Reading a minibinder interface through its variants

The starting design was an 80-residue minibinder that sat against a bacterial NIPSNAP family protein, holding on mainly with one strand and one helix. All structures and binding effects described here were computed, and none has been tested by experiment.

Target sequence: MKTSDFAPIYPVNGDVPADGTPEFMRKNKMVFDFRVYTFKPGGIPAYMAAAGEVAVPIRKRHGIKLAGWYYGDVGELNQVTHIWAYEDLKHLKEGKEAVAADPEWTGNYIPRVRGLLVAQNTYLMNTAEFGPVPE

Starting binder: ELKIKVTVNLAAWLASPYYYEYAIDELKDQAEDYPDYEVTFEVKFSDGTEQELTIIASNPEDKKAFKKFLKELREYLKKQ

Folding the sequences together gives this model.
């Protein structure tokens, strides 16, 4: 595979392009937490019910936006991909702390889902200027 | 069977406290969510390197190993 021609790939540590494009900067500030979970066979319906009834509302009240929620349809896809958008890295840290501290997370959500998963794989990603942004 | 594999992937090319604290916080959150499971933590980096630890977080000796792993991981990440 050839080396990528993208430059710069990720602005970090305050490196900001000096191109004078305010709309671009406003549109490309959110950070996306991609979560790819693998389940025991038959685990997805119960997981999806718990997620929709408990986890989604918890995240929403802490300002965390659902960017996508997908489950496997063909093949060996006991797998869910769900994606959460944060205003910036500070909000990601504070929002995840707030979710973890929410009594419904540990008292309601986690007990419902704990036995369903076999793997969790997470990525922290940015979106392209043309990418969708959740409301 | 009470086993789960938890993988965190970092695509950060430059060091930033928010990026490596993301990885540290994810591992802590998952250990808290699965205290009685045998959890295998795997941290993967875009350069192909990997760090791994398997624990049962409610076990006192494993708690010590986990804290040491997180400290060493943070030190490793700061050198990136």
């Amino acid at each position: 595979m050839k080396t990528s021609d993208f430059a710069p790939i990720y602005p970090v540590n305050g490196d900001v392009p000096a191109d004078g494009t305010p709309e671009f900067m406003r549109k490309n500030k959110m950070v996306f937490d991609f979560r790819v979970y693998t389940f025991k066979p038959g685990g997805i319906p119960a997981y999806m019910a718990a997620a929709g009834e408990v986890a989604v509302p918890i995240r929403k009240r802490h300002g965390i936006k659902l960017a996508g929620w997908y489950y496997g349809d063909v093949g060996e896809l006991n797998q869910v991909t769900h994606i959460w958008a944060y205003e910036d890295l500070k909000h990601l840290k504070e929002g995840k702390e707030a979710v973890a501290a929410d009594p419904e997370w540990t008292g309601n959500y986690i007990p419902r889902v704990r036995g369903l998963l076999v793997a969790q794989n997470t990525y922290l990603m940015n979106t392209a200027e043309f990418g969708p942004v959740p409301e | 069977e009470l086993k789960i594999k938890v993988t965190v992937n970092l695509a950060a090319w430059l060091a930033s406290p928010y990026y490596y604290e993301y990885a540290i916080d994810e591992l802590k959150d998952q250990a808290e969510d699965y205290p009685d499971y045998e959890v295998t933590f795997e941290v993967k980096f875009s350069d192909g390197t990997e760090q791994e630890l398997t624990i049962i977080a409610s076990n006192p000796e494993d708690k010590k190993a986990f804290k040491k792993f997180l400290k060493e991981l943070r030190e490793y990440l700061k050198k990136q």

The binder's first strand ran alongside a target strand, with K5, T7 and N9 making backbone hydrogen bonds to the target's V118, Q120 and T122. Its first helix laid Y18, Y19 and Y22 over a patch formed by the target's L89, L92 and L124. Farther along, binder D25 formed a salt bridge with target K93, and binder E26 did the same with target R35 and K96. The loop after the helix rested against target R114.

The first variant was A15S, at a binder loop position with no lasting contact with the target. Its predicted affinity improved, and it became the running best. The serine found no steady partner either, so the contacts do not explain the gain.

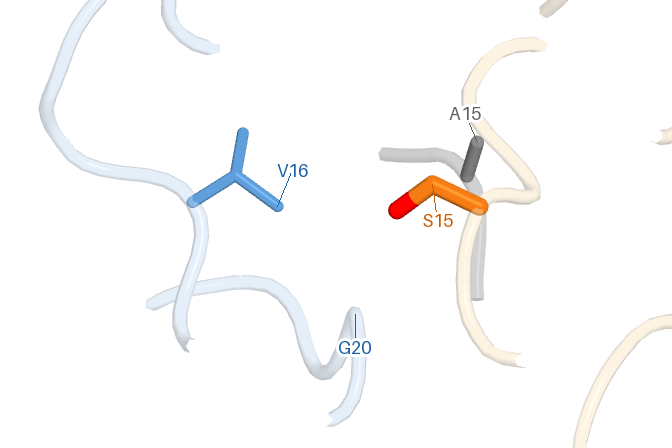
A15S near target V16 and G20, with the old binder laid onto the new pose, the old side chain in gray, the new one in orange and target residues in blue. Each close-up shows one of several predicted models, with close polar atoms joined by dashes; only those that persist from model to model count as bonds in the text.

Next came K5L/L14H/D29H. Binder K5 paired with the target strand through its backbone, L14 sat in a loop without a steady partner, and D29 on the helix only grazed target K96 and A100. With these mutations, modelled binding appeared enhanced, and all three were carried forward. L5 kept the backbone bonds and leaned on target A119, H14 brushed target L89, and H29 settled against K96 and A100. Meanwhile, binder Y19 left L89 and binder Y22 lost a hydrogen bond to target D33. The added packing may have helped, but this variant alone could not show which mutation mattered.

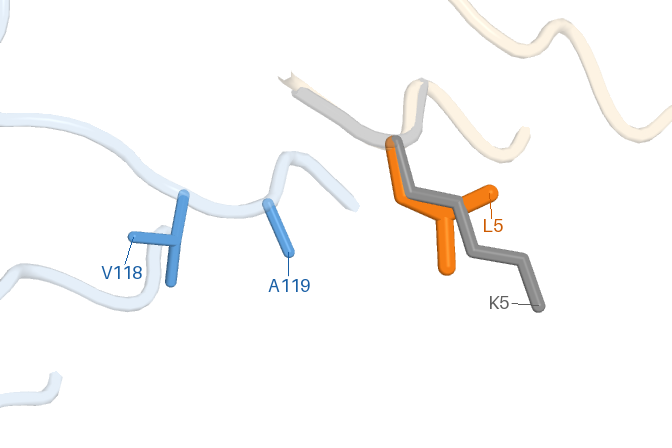
K5L beside target V118 and A119.

K3Q changed a lysine early in the binder strand that lightly touched target L117 and V118. In this variant, the predicted bond with the target was about as strong as in the running best, which stayed in place. Glutamine made the same faint contacts, suggesting that the charge here contributed little. A salt bridge from binder E21 to target K93 disappeared at no evident cost.

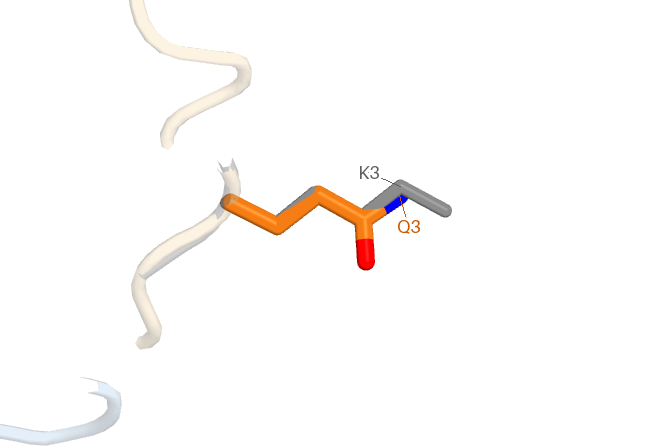
K3Q, with no target residue near enough to be drawn.

D36E lengthened an acidic binder loop residue that formed a salt bridge with target R114. Computed affinity was essentially unaltered, and the mutation was not kept. Glutamate made the same bridge, probably because a loop and a flexible arginine can accommodate an extra methylene group.

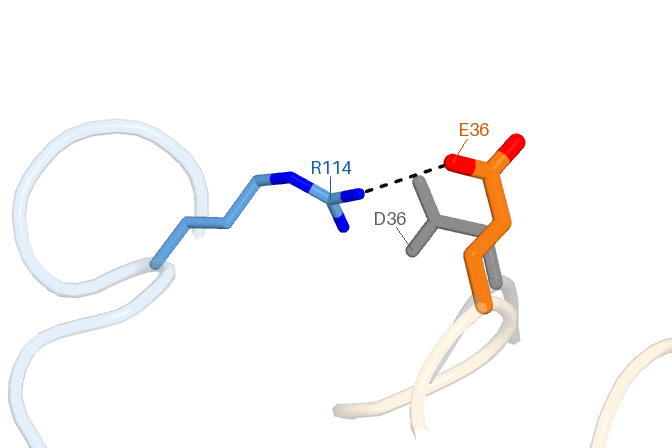
D36E beside target R114.

L2Y/N9A/Y22R touched three parts of the interface. Binder L2 skimmed target R114 and G115, N9 hydrogen-bonded to target N121 and T122 while resting on Y123, and Y22 covered target L92 and L124. With these mutations, predicted binding was greatly diminished, and the variant was dropped. It could not be placed reliably on the target, so there were no new contacts to read. Removing the asparagine's amide and pushing a charge onto leucines flanked by lysines are both plausible causes.

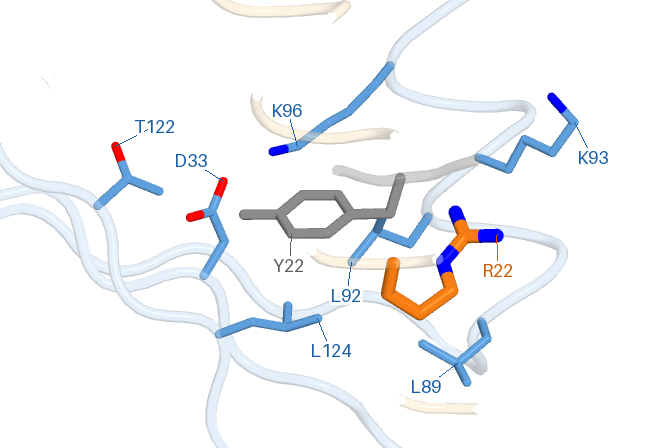
Y22R among target residues including D33, L92, K96 and L124.

L2F/Y18F put phenylalanine at the lightly engaged L2 and at Y18, which lay against target L89, K90 and K93. The modelled bond was weaker than in the running best, so neither was kept. F2 made fuller contact with target R114 and G115, but F18 lost K90, and binder E21 let go of K93. The losses along the helix may have outweighed the new packing, though either mutation could have been responsible.

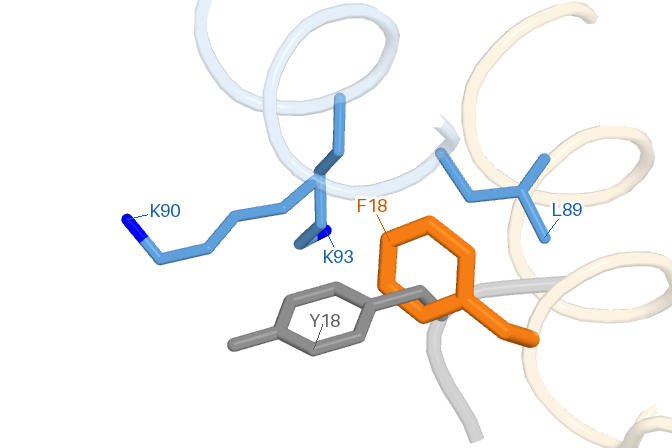
Y18F with target L89, K90 and K93.

L5K/H29D restored two starting residues, replacing the leucine on target A119 and the histidine on target K96 and A100. Predicted affinity was about the same, and the running best stood. K5 retained the backbone bonds without the A119 contact, and D29 again only grazed its neighbors. That packing therefore seemed dispensable, which points indirectly to L14H as the useful part of the earlier triple mutation, although its slight contact offers little explanation.

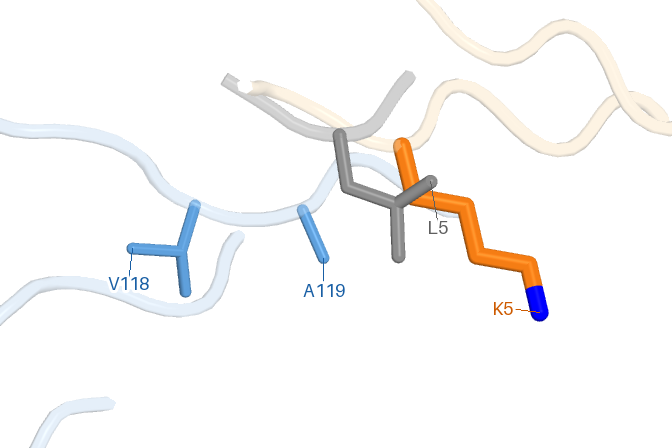
L5K beside target V118 and A119.

L5K/N9H combined the same reversion with a change to the asparagine that met target N121, T122 and Y123. In the presence of this pair, computed binding appeared enhanced, and the variant became the running best. H9 kept the backbone bond to T122, and it both hydrogen-bonded to and nestled against N121 and Y123. Binder L2 also closed in on target R114, and binder Y34 on target Q120. Since K5 merely gave up the A119 contact, histidine is the likelier contributor, perhaps because its ring offers a flat surface as well as polar atoms. It was not tested alone, however.

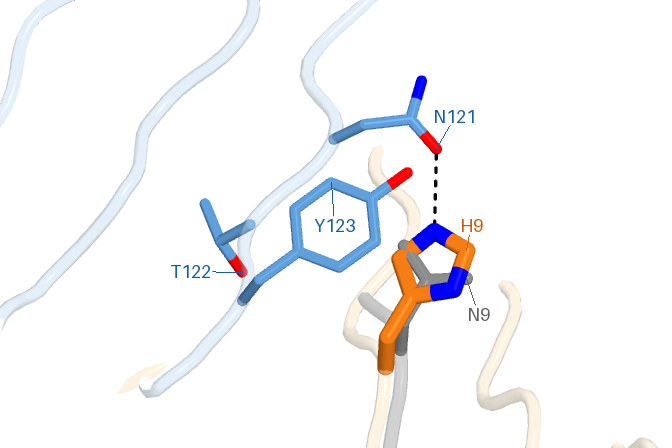
N9H with target N121, T122 and Y123.

T7H/S46N/D47N altered binder T7, which paired with the backbone of target Q120 and T122 and touched N121, along with two loop residues that had no steady partners. The predicted bond was far weaker than in the running best, and the variant was set aside. H7 kept the backbone bonds and added contact with Q120, N46 stayed free, and N47 brushed target I9. The whole binder shifted, though, and its H9 lost the hydrogen bond to target Y123. A bulky ring in the middle of the paired strand may have forced the move, but the loop mutations cannot be excluded.

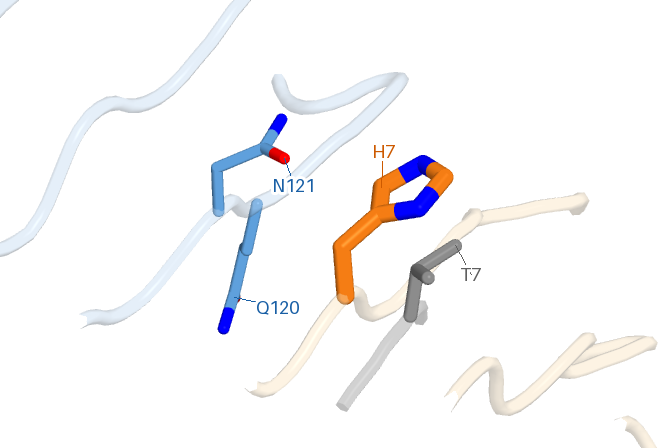
T7H beside target Q120 and N121.

E26D shortened the binder glutamate that bridged target R35 and K96 while lying near the like charge of target D33. Its computed affinity was compromised, so glutamate stayed. Aspartate still formed both salt bridges and no longer sat close to D33, so the contacts give no clear reason. The longer side chain may simply reach the two positive charges with better geometry.

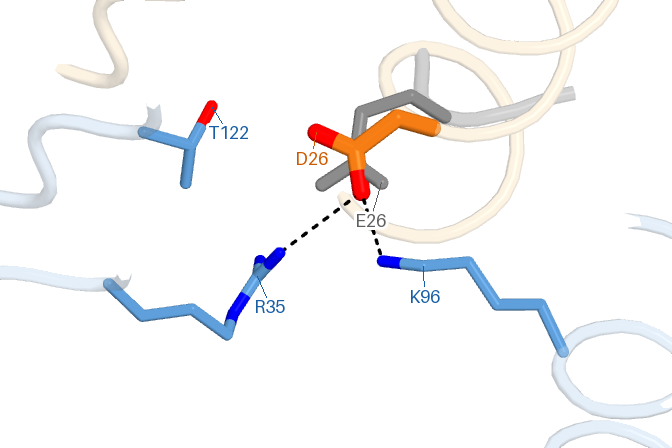
E26D with target R35, K96 and T122.

Y18E placed an acid where the binder tyrosine lay across target L89, K90 and K93. With this mutation, modelled binding appeared largely unaffected, and the running best was retained. E18 touched only L89. An aromatic ring was apparently not essential here, and general attraction to the nearby lysines may have offset the lost packing.

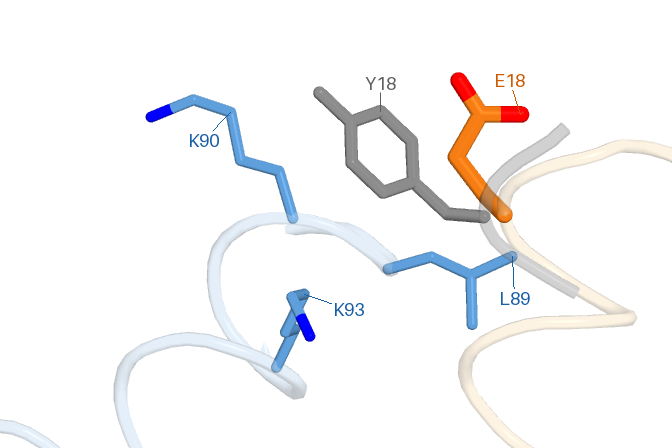
Y18E with target L89, K90 and K93.

D33L replaced the binder's own D33, a helix residue that hydrogen-bonded to target W105 and rested against I110. In this variant, the predicted bond was weaker than in the running best, and the aspartate was kept. Leucine still touched I110, but its side chain cannot accept a hydrogen bond from tryptophan, which probably accounts for the decline. Binder L2 also slipped off target R114.

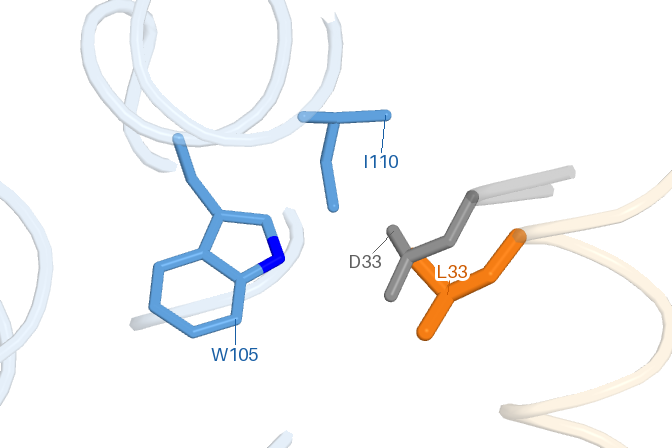
D33L beside target W105 and I110.

L2A/H9N trimmed the binder leucine lying on target R114 and returned the histidine at target N121 and Y123 to asparagine. Predicted affinity fell, and neither mutation was adopted. A2 had no lasting contact, while N9 bonded to N121 and T122 but lacked the hydrogen bond to Y123. Binder D33 and Y34 also lost their hydrogen bonds to target W105 and Q120, respectively. The result fits a preference for histidine, though the smaller residue at position 2 may share the blame.

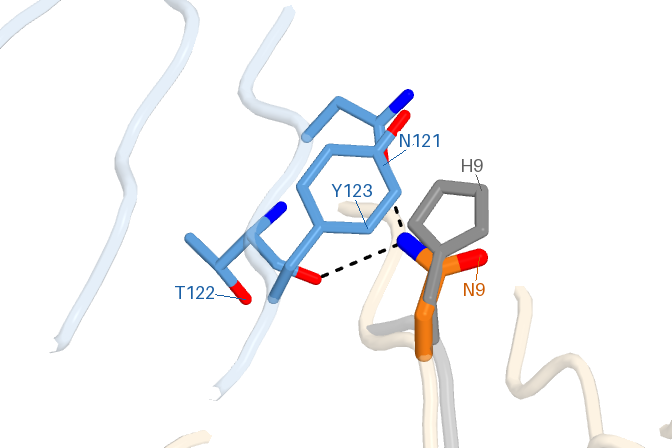
H9N with target N121, T122 and Y123.

H9R/D36K put positive charges in place of that same histidine and of the aspartate paired with target R114. In their presence, computed binding appeared sharply diminished, and the variant was discarded. No trustworthy bound arrangement emerged. Lysine would be expected to repel R114, and arginine may fit poorly where the compact ring had been, but the two effects could not be separated.

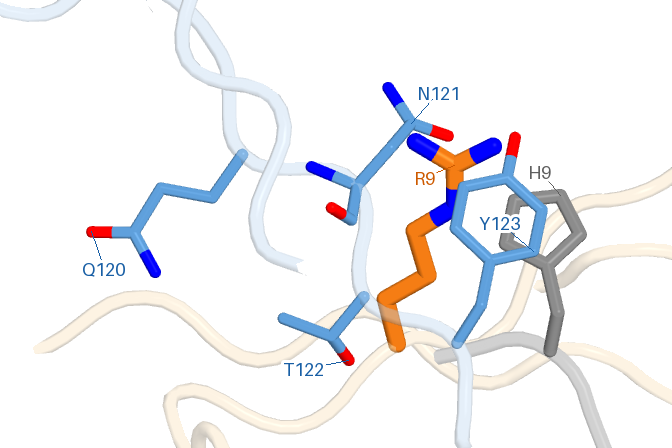
H9R, with the variant laid onto the earlier design's pose, beside target Q120, N121, T122 and Y123.

H9N/Y22F again swapped the histidine for asparagine, and removed the hydroxyl from the binder tyrosine over target L92 and L124. The modelled bond was weaker than in the running best, which was kept. F22 held both leucines and also reached target Y123, whereas N9 again lacked the hydrogen bond to Y123. Both variants containing H9N fared worse, making it the natural suspect and leaving the effect of Y22F uncertain.

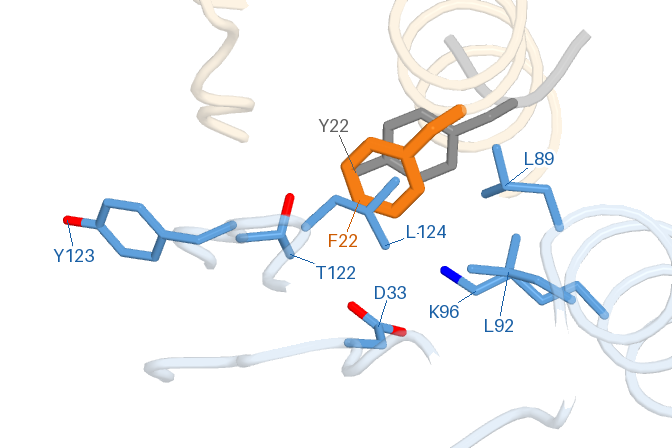
Y22F among target residues including L92, Y123 and L124.

T7P/W13P/Y34F changed the binder's strand-pairing T7, a loop tryptophan that grazed target K2, and a loop tyrosine that hydrogen-bonded to target Q120. Predicted affinity was severely compromised, and the mutations were rejected. The binder shifted, P7 lost both backbone bonds, and H9 lost its bonds to target N121 and T122. P13 had no steady partner, and F34 touched target L117 and Q120 without a hydrogen bond. Proline has no backbone amide hydrogen and suits a paired strand poorly, so T7P is the likeliest cause, although it was not isolated.

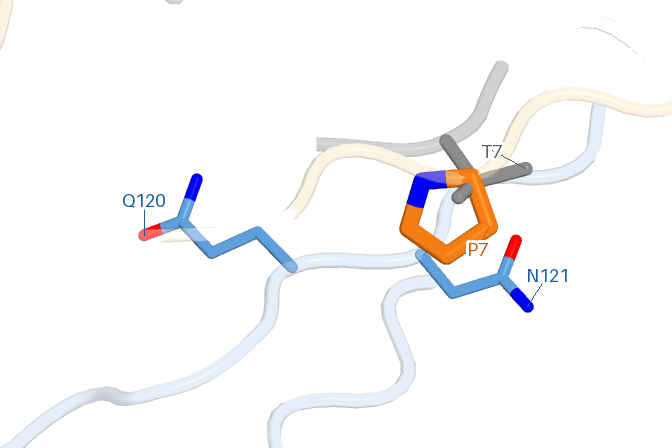
T7P beside target Q120 and N121.

The best design overall was the one reached with L5K/N9H. It differed from the start by N9H/L14H/A15S/D29H, ranked far above it in predicted binding, and had a confidently modelled interface.

Final binder: ELKIKVTVHLAAWHSSPYYYEYAIDELKHQAEDYPDYEVTFEVKFSDGTEQELTIIASNPEDKKAFKKFLKELREYLKKQ

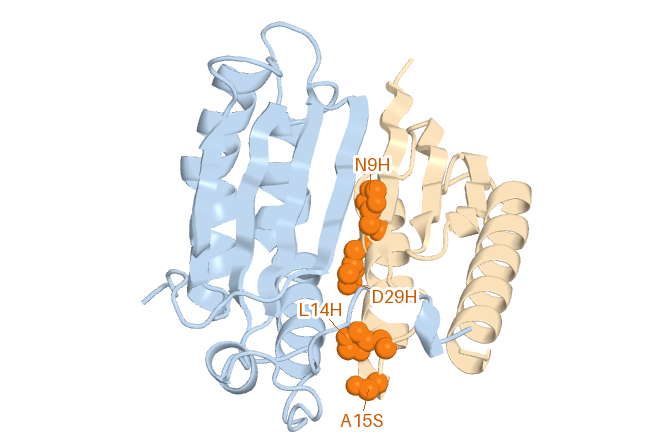
The whole final complex, with the target in pale blue, the binder in pale orange and the side chains that differ from the start as orange spheres.

For this target, the predictions favor a binder strand whose backbone at positions 5, 7 and 9 pairs with target V118, Q120 and T122. They favor a compact threonine at binder position 7 and, on the evidence of combined mutations, a histidine at 9 to engage target N121 and Y123. Along the binder helix, they favor an aromatic ring at 22 over target L92 and L124, a full-length glutamate at 26 for target R35 and K96, and a hydrogen-bond acceptor at 33 for target W105. Either acid served at binder position 36, opposite target R114. Serine at 15 and probably histidine at 14 helped for unclear reasons, while positions 3, 5, 18 and 29 tolerated some change.

The predictions argue against shortening binder E26 or making binder D33 hydrophobic. With less certainty, because the mutations came in groups, they also argue against proline or a bulky ring at binder position 7 and against positive charges at 9, 22 and 36.